# Substitutions in an antibody Fv designed against a bacterial CsbD-like domain-containing protein

Target sequence: MNWDQAEGKWDQLKGEAQKQWGKLTGDDVEQAKGNREQLAGKLQERYGHSKEEAQREVDDWIARH

Starting Fv, with heavy (HC) and light (LC) chains each numbered sequentially: VH: QVQLVQSGAEVKKPGSSVKVSCKASGGSLSDGNFSWVRQAPGQGLEWMGWIIPSEGRTNYAQKFQGRVIITADESSNTAYMELNSLKSEDTAVYYCAKRWWIKPKDGKGSYVVVIAIWGQGTMVTVSS VL: DIVLTQTPLSLPVSLGDQASISCRSSQSVPPGAPNGDLHWYLQKPGQSPKLLIYKASDRASGVPDRFSGSGSGTDFTLKISRVEAEDLGVYFCSQSVPPEATTFGAGTKLELK

Modelled complex:
């Protein structure tokens, strides 16, 4: 799916995000709200990713859904 | 593949500083997260901190906070670790290390990111 | 901080023996990634560490299948089914916590009797 669809379906997807990224807190996942930049920002914080690394990881994940 | 080549061995007096370099080749320093890890003779590995060179953002282990400065120079594709106020306990081999992306075995799931690329190490001896 | 406790610290073996090395974490891995951060490294004499096992049980590229990892939660094990001379060295486990602060175990030296 694309990121516009992810935003509209976040209540359905956020459980999968929590499973995917166990270092994210429940608040991190809620605050992301299916937004690409917000979710990537949480990965940068928790996983020590660069912006480019975080964006690649979230894009690869959403492409599978 | 990225290779990490470090500067040569150094002998230092207590109270001085050392700056170890780590040059990346076969890839860009700008992509990713670099760690510095040390190993005292006959001892284990001790993580010192990391830098994201493209952003200049760092995270230091509490033990080294205030004594370590990790920097990067994208134009020379080189990262640096400076350790100040050296003591004999700082005698160690210092490694730079970079994370690696590992593709999932079944082609499904996320890539795994793990520290997998290590420099050859730089011996720093601190003696009175 | 996470503390990783490895046992034994020294493991004398004969070639062909089975070897078993333990790593215990002072904290359980966070929910949703129970084995995602536990990795094993081998440092051969005079060399840099090399990744051996990642995510507790997955072998890195080029690692022979005589190496296997297992465990979850706080208790992890590395096994070598038949020790060869090239397997001698120091084995380290590692784990990371946000924001990616890495911790290593003290190491287990695999050496000949």
């Amino acid at each position: 799916m694309n990121w516009d669809q992810a935003e509209g379906k976040w209540d359905q997807l956020k459980g999968e995000a929590q499973k995917q990224w166990g270092k994210l807190t429940g608040d991190d996942v809620e605050q992301a709200k299916g937004n690409r930049e917000q979710l990537a920002g949480k990965l940068q914080e928790r996983y020590g990713h660069s912006k480019e690394e975080a964006q690649r990881e979230v894009d690869d994940w959403i492409a599978r859904h | 593949q990225v290779q990490l080549v470090q500067s040569g061995a150094e002998v230092k007096k207590p109270g001085s500083s050392v700056k170890v370099s780590c040059k990346a080749s076969g890839g860009s320093l700008s992509d990713g997260n670099f760690s510095w890890v040390r190993q005292a003779p006959g001892q284990g590995l001790e993580w010192m901190g990391w830098i994201i060179p493209s952003e200049g953002r760092t995270n230091y282990a509490q033990k080294f906070q205030g004594r370590v400065i990790i920097t990067a120079d994208e134009s020379s594709n080189t990262a640096y670790m400076e350790l100040n106020s050296l003591k004999s306990e700082d005698t160690a081999v210092y490694y730079c290390a970079k994370r690696w992306w590992i593709k999932p075995k079944d082609g499904k799931g996320s890539y795994v990111v793990v520290i997998a690329i290590w420099g050859q190490g730089t011996m720093v001896t601190v003696s009175s | 901080d996470i503390v990783l406790t490895q046992t034994p610290l020294s493991l004398p073996v004969s070639l062909g023996d089975q070897a078993s090395i333990s790593c215990r974490s002072s904290q359980s891995v966070p929910p949703g990634a129970p084995n995602g951060d536990l990795h094993w490294y081998l440092q051969k004499p005079g060399q840099s560490p090399k990744l051996l096992i990642y995510k507790a049980s997955d072998r890195a590229s080029g690692v022979p299948d005589r190496f296997s990892g297992s465990g979850s939660g706080t208790d992890f094990t590395l096994k070598i089914s038949r020790v060869e001379a090239e397997d001698l060295g120091v084995y380290f486990c590692s784990q990371s916590v946000p924001p990616e602060a890495t911790t290593f175990g003290a190491g287990t030296k695999l050496e000949l009797k």

All structures and binding effects described here are predictions from computer-generated models, not measurements.

## 1. LC Asp37Pro and LC Pro99Val

With LC Asp37Pro and LC Pro99Val, the binder appears in the model to bind far less tightly than the starting design, which remains the current lead. Asp37 in CDR-L1 forms a salt bridge with target Lys23 that proline cannot make, while Pro99 in CDR-L3 only grazes target Glu45 and Arg46. The mutant cannot be placed reliably, and either substitution could be responsible.

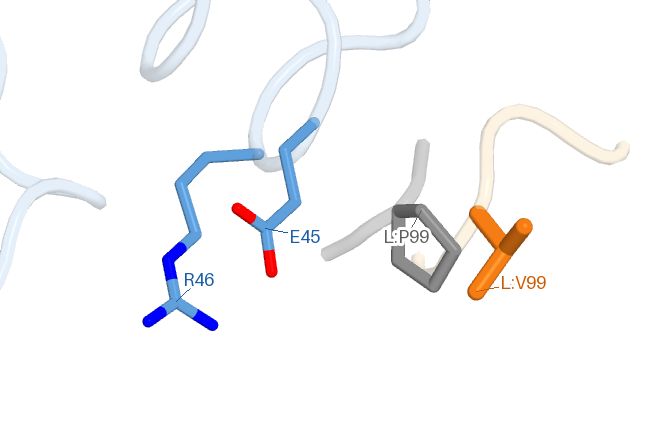
LC Pro99Val near target Glu45 and Arg46, with the old side chain in gray, the new one in orange and target residues in blue. Dashes in these pictures mark polar contacts in a single prediction; only those that persist from model to model count as bonds in the text.

## 2. HC Arg99Glu

With HC Arg99Glu installed, the Fv is predicted to be an inferior binder. Arg99 in CDR-H3 forms a salt bridge with target Glu53 and hydrogen-bonds to target His49 and the backbone of Tyr47 and Gly48. The mutant's orientation is uncertain, but glutamate lacks the reach, donor groups and positive charge that these interactions probably require.

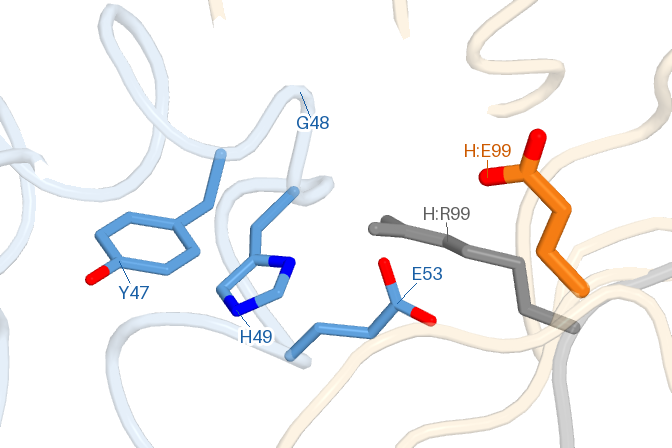
HC Arg99Glu superimposed on the current lead's pose, with target Tyr47, Gly48, His49 and Glu53.

## 3. LC Pro99Asn

Once LC Pro99Asn is in the sequence, predicted affinity is much lower. No dependable complex emerges, and the proline's slight contact with target Glu45 and Arg46 hardly explains so large a loss. Its ring restricts the backbone and may hold CDR-L3 in shape for the neighboring LC Pro98 and Glu100, which both engage the target.

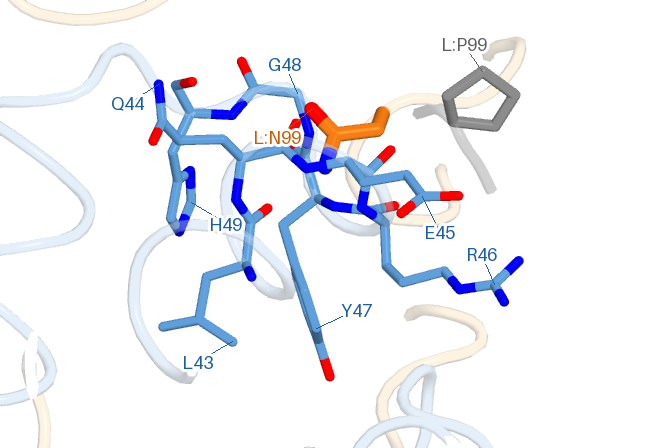
LC Pro99Asn superimposed on the current lead's pose, beside target Leu43 through His49.

## 4. HC Ser54Glu

The binder with HC Ser54Glu is predicted to underperform the current lead. Ser54 in CDR-H2 just brushes target Ser50, and the mutant has no well-defined binding mode. A longer, acidic side chain may fit poorly next to HC Glu55, although the contacts do not establish a cause.

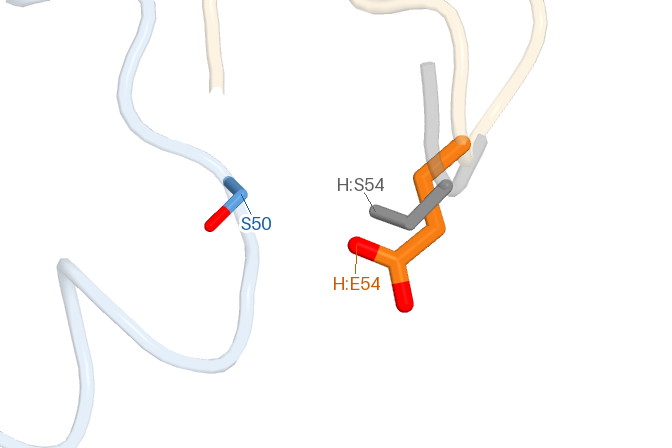
HC Ser54Glu near target Ser50.

## 5. HC Ile52Ser and LC Gly32Ala

Together, HC Ile52Ser and LC Gly32Ala weaken predicted binding. Ile52 in CDR-H2 rests against target Ser50, and Gly32 in CDR-L1 lies at the edge of target Gly22. Serine offers less packing surface and alanine limits backbone freedom, but with the mutant's placement unresolved, their effects cannot be separated.

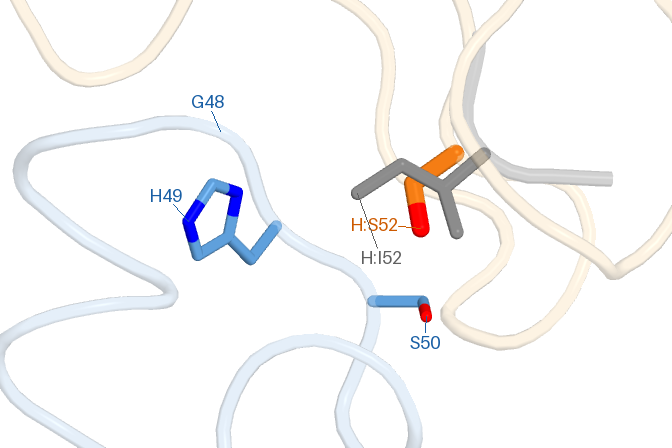
HC Ile52Ser superimposed on the current lead's pose, with target Gly48, His49 and Ser50.

## 6. HC Arg99Asn

With HC Arg99Asn applied, binding is expected to be reduced. Asparagine keeps no stable contact with the target, forfeiting the hydrogen bonds and the salt bridge to Glu53. LC Pro98 also leaves target Arg46, and new contacts from HC Gly109 and Ser110 around target Gln20 and Tyr47 do not compensate. Since neutral and acidic replacements both lose, arginine's length and charge likely matter here.

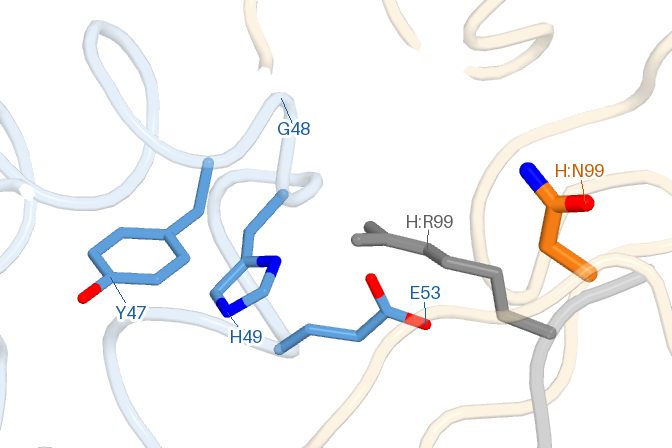
HC Arg99Asn with target Tyr47, Gly48, His49 and Glu53.

## 7. HC Ser110Asp and LC Pro99Trp

With HC Ser110Asp and LC Pro99Trp, the modelled binder appears to hold the target much less tightly. Ser110 in CDR-H3 hydrogen-bonds to target Gln20, and aspartate replaces its hydroxyl with a negative charge. Tryptophan again removes the CDR-L3 proline. No reliable structure results, and the proline's loss could suffice, so the aspartate's effect is unknown.

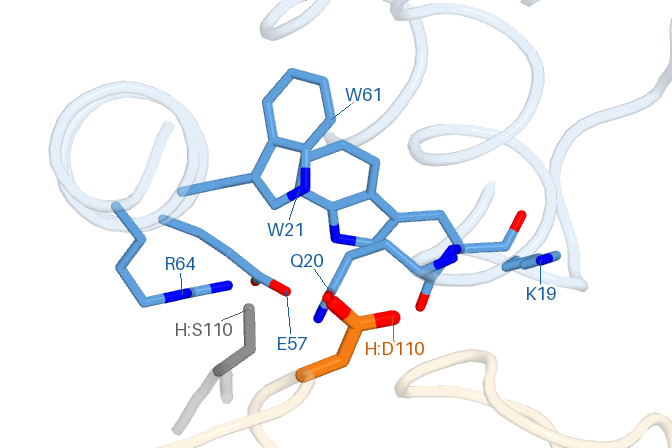
HC Ser110Asp superimposed on the current lead's pose, with target residues including Gln20, Trp21, Glu57 and Arg64.

## 8. HC Trp50Gln

With HC Trp50Gln installed, the Fv is expected to be a far inferior binder. Trp50 in CDR-H2 lies against target Gly48, where the absence of a side chain lets a flat ring approach the backbone closely. The mutant finds no convincing orientation, plausibly because flexible, polar glutamine cannot supply that broad surface.

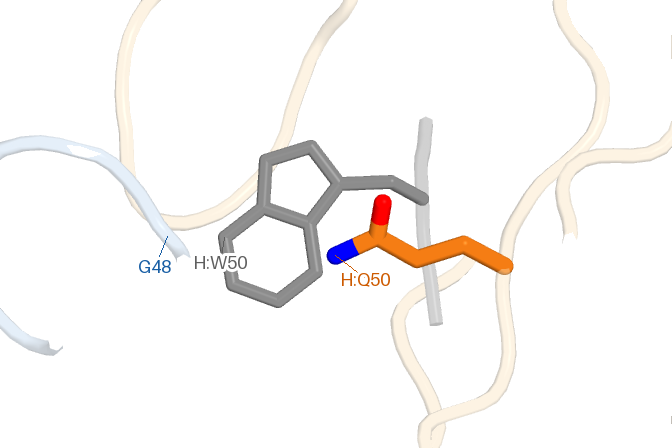
HC Trp50Gln beside target Gly48.

## 9. HC Tyr111Ile and LC Glu100Arg

Once HC Tyr111Ile and LC Glu100Arg are in the sequence, computed affinity is lower. Tyr111 in CDR-H3 only skims target Glu57 and Asp60, whereas Glu100 in CDR-L3 pairs with target Lys23 and leans on Tyr47. Reversing the charge beside a lysine is a plausible cause, but the new complex is uncertain and neither substitution is isolated.

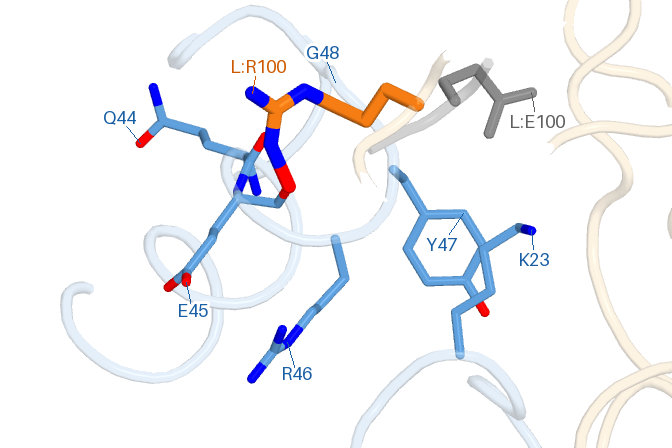
LC Glu100Arg with target Lys23 and Gln44 through Gly48.

## 10. LC Pro99Tyr

The binder with LC Pro99Tyr is predicted to fall far short of the current lead. Tyrosine offers more surface to target Glu45 and Arg46 than proline does, yet yields no trustworthy complex. Small polar and large aromatic replacements thus fare alike, supporting the inference that proline's contribution is loop shape.

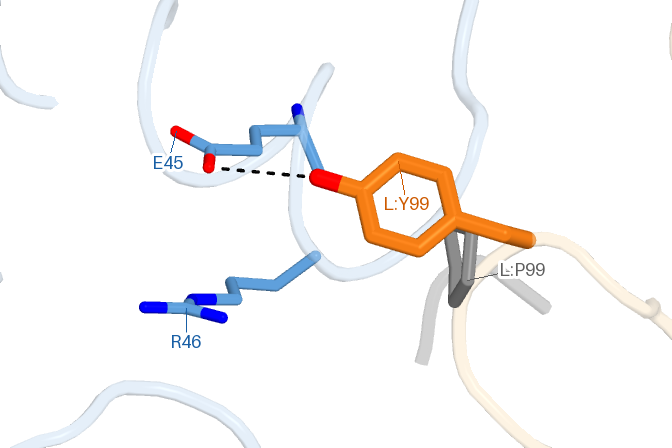
LC Pro99Tyr near target Glu45 and Arg46.

## 11. HC Val112Ile

HC Val112Ile improves predicted binding, and this mutant becomes the current lead. Neither valine nor isoleucine at this CDR-H3 position makes lasting contact with the target. Nearby, the backbones of HC Gly109 and Ser110 gain hydrogen bonds to target Gln20, and Ser110 settles against target Trp21. The extra methylene may act indirectly by adjusting the loop's packing.

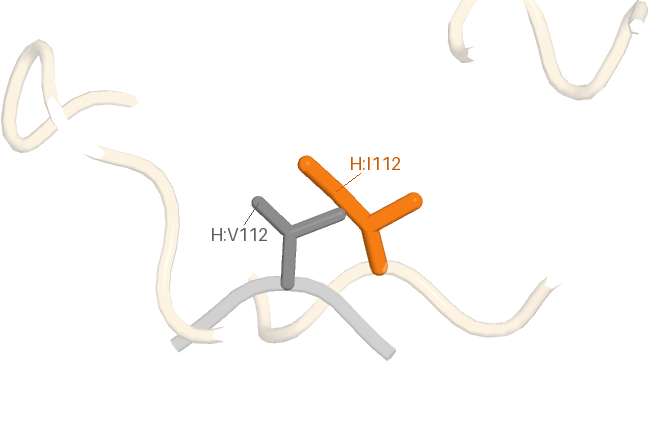
HC Val112Ile, with no target residue near enough to draw.

## 12. HC Ile52His and LC Ser96Val

With HC Ile52His and LC Ser96Val applied, binding is expected to be greatly reduced. Histidine puts a polar ring where isoleucine meets target Ser50, and valine replaces a small CDR-L3 serine at the fringe of target Lys23. Either could crowd the interface, but the mutant is too poorly positioned in the model to tell.

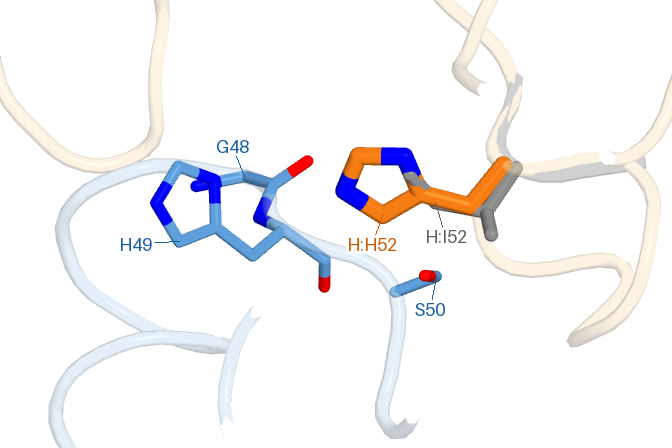
HC Ile52His superimposed on the current lead's pose, with target Gly48, His49 and Ser50.

## 13. LC Val97Leu

With LC Val97Leu, the modelled binder appears to bind about as tightly as the current lead, and the substitution is not kept. Neither side chain at this CDR-L3 position consistently reaches the target. HC Ser110 trades its backbone bond to target Gln20 and its contact with Trp21 for packing against Gln20, while LC Pro30 meets target Gly22. These peripheral shifts seem to have little net effect.

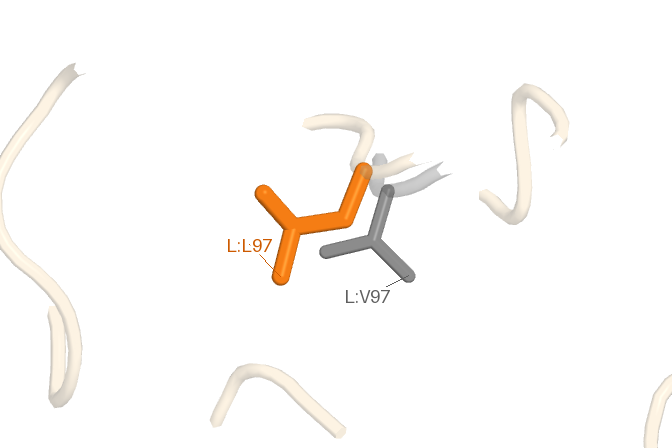
LC Val97Leu, with no target residue within drawing range.

## 14. LC Pro98Gly

With LC Pro98Gly installed, the Fv is predicted to be a much poorer binder. The Pro98 ring sits against target Lys23 and Arg46. Glycine removes that surface and loosens the CDR-L3 backbone, and both changes may contribute to the lack of a settled binding mode.

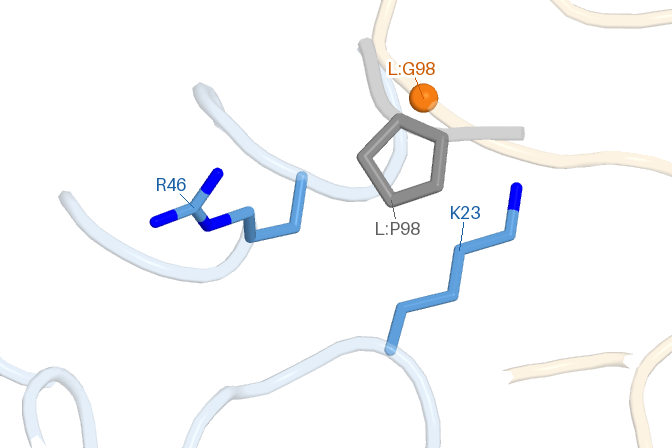
LC Pro98Gly with target Lys23 and Arg46.

## 15. HC Ser110Arg and LC Pro99Ala

Once HC Ser110Arg and LC Pro99Ala are in the sequence, predicted affinity is far lower. In the current lead, Ser110 shares a backbone hydrogen bond with target Gln20 and touches Trp21. Arginine adds bulk and charge there, while alanine relaxes CDR-L3. The mutant cannot be positioned with confidence, as with earlier LC Pro99 replacements.

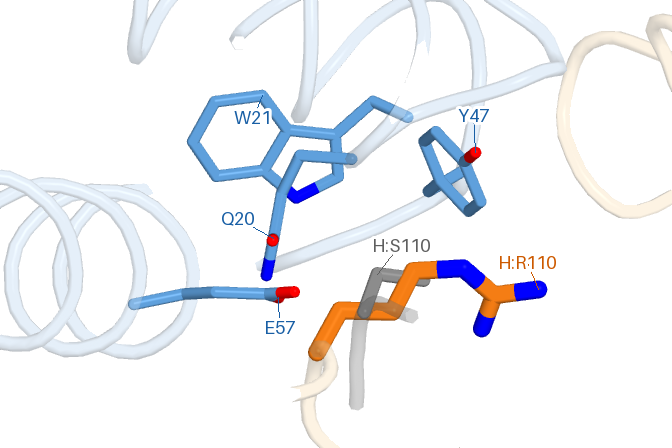
HC Ser110Arg, from the double mutant, with target Gln20, Trp21, Tyr47 and Glu57.

## 16. HC Ser110Arg

The binder with HC Ser110Arg alone is computed to underperform the current lead. Arginine packs against target Trp21 and Tyr47, and LC Pro30 reaches target Gly22, but the backbone bond to target Gln20 is absent. A compact residue may suit this site better. The loss is milder than in mutant 15, suggesting that LC Pro99Ala adds its own penalty.

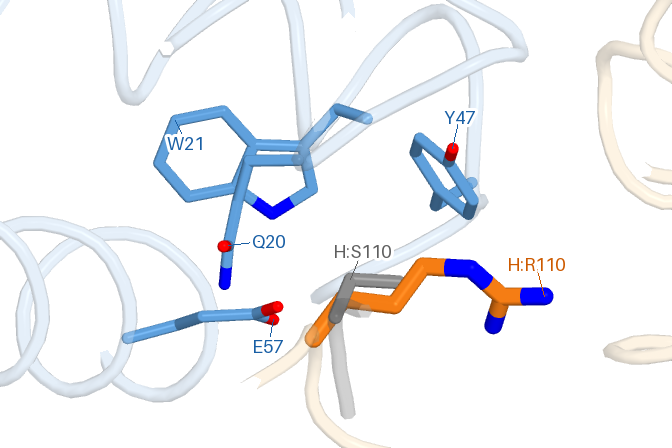
HC Ser110Arg alone, with target Gln20, Trp21, Tyr47 and Glu57.

## 17. HC Arg57Ile and LC Ser96Lys

HC Arg57Ile and LC Ser96Lys together sharply weaken predicted binding. Arg57 in CDR-H2 hydrogen-bonds to the backbone of target His49, which isoleucine's side chain cannot do. Lysine at LC position 96 brings a like charge toward target Lys23. Both could be costly, and no reliable structure distinguishes them.

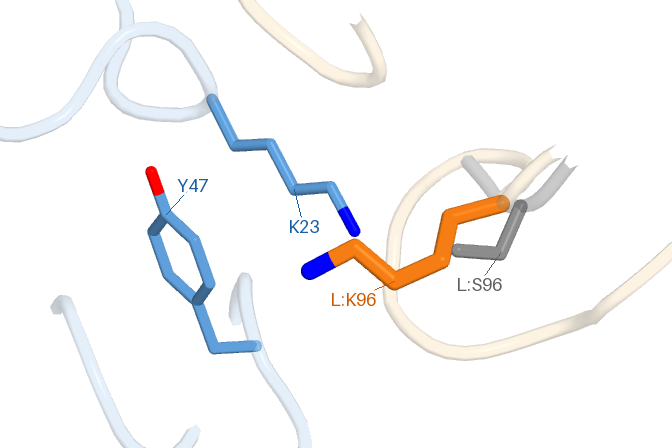
LC Ser96Lys superimposed on the current lead's pose, with target Lys23 and Tyr47.

## 18. HC Gly32Glu and HC Gly109Arg

With HC Gly32Glu and HC Gly109Arg applied, binding is expected to be greatly enhanced, and this mutant becomes the current lead. In CDR-H1, Gly32 scarcely reaches target Glu53, and its replacement sets a like charge near that residue. In CDR-H3, Arg109 gives up the glycine's backbone bond to target Gln20 and only brushes target Arg64.

HC Asp31 gains a backbone hydrogen bond to target Ser50 and packs against Glu52, despite their shared charge. HC Trp101 loses contact with target Arg56, and HC Ser110 loses its backbone bond to Gln20 and its contact with Trp21. The new side chains' contacts do not explain the gain. Replacing glycines may favor better loop conformations, but neither substitution can be credited alone.

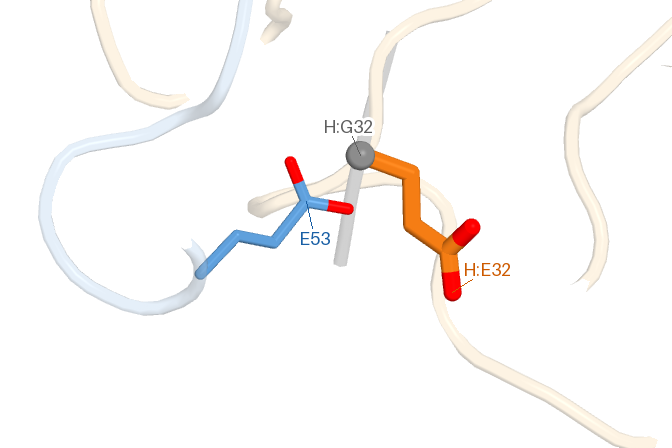
HC Gly32Glu near target Glu53.

## What the predictions favor

The best design overall is mutant 18, which carries HC Gly32Glu, Gly109Arg and Val112Ile and is predicted to bind far better than the starting Fv.

Final sequence: VH: QVQLVQSGAEVKKPGSSVKVSCKASGGSLSDENFSWVRQAPGQGLEWMGWIIPSEGRTNYAQKFQGRVIITADESSNTAYMELNSLKSEDTAVYYCAKRWWIKPKDGKRSYIVVIAIWGQGTMVTVSS VL: DIVLTQTPLSLPVSLGDQASISCRSSQSVPPGAPNGDLHWYLQKPGQSPKLLIYKASDRASGVPDRFSGSGSGTDFTLKISRVEAEDLGVYFCSQSVPPEATTFGAGTKLELK

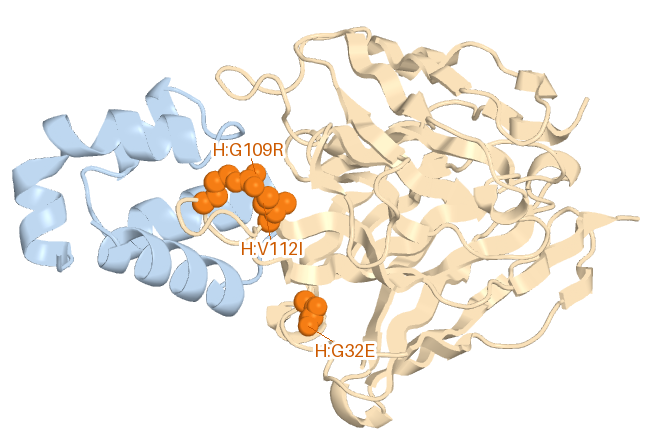
The final complex, with the target in pale blue, the binder in pale orange and side chains that differ from the start as orange spheres.

The interface centers on the target's Tyr47 to Glu53 stretch. Here the predictions favor a long, positive hydrogen-bond donor at HC Arg99 and a broad aromatic ring at HC Trp50. Packing by HC Ile52 and backbone recognition by HC Arg57 also look worth keeping, although both were altered only in double mutants. HC Asn33, Glu55 and Trp101 add hydrogen bonds but were not varied.

Target Lys23 is met by acidic side chains at LC Asp37 and Glu100, likewise changed only in double mutants. Beside it, the predictions strongly favor proline at LC positions 98 and 99. Near target Gln20, they prefer a small serine to arginine at HC position 110.

The models argue against removing those prolines, replacing HC Trp50 or Arg99 with smaller polar residues, or placing glutamate at HC position 54. The predicted gains come from heavy-chain loop positions with little direct side-chain contact, which suggests preserving the central interactions while tuning the loops around them.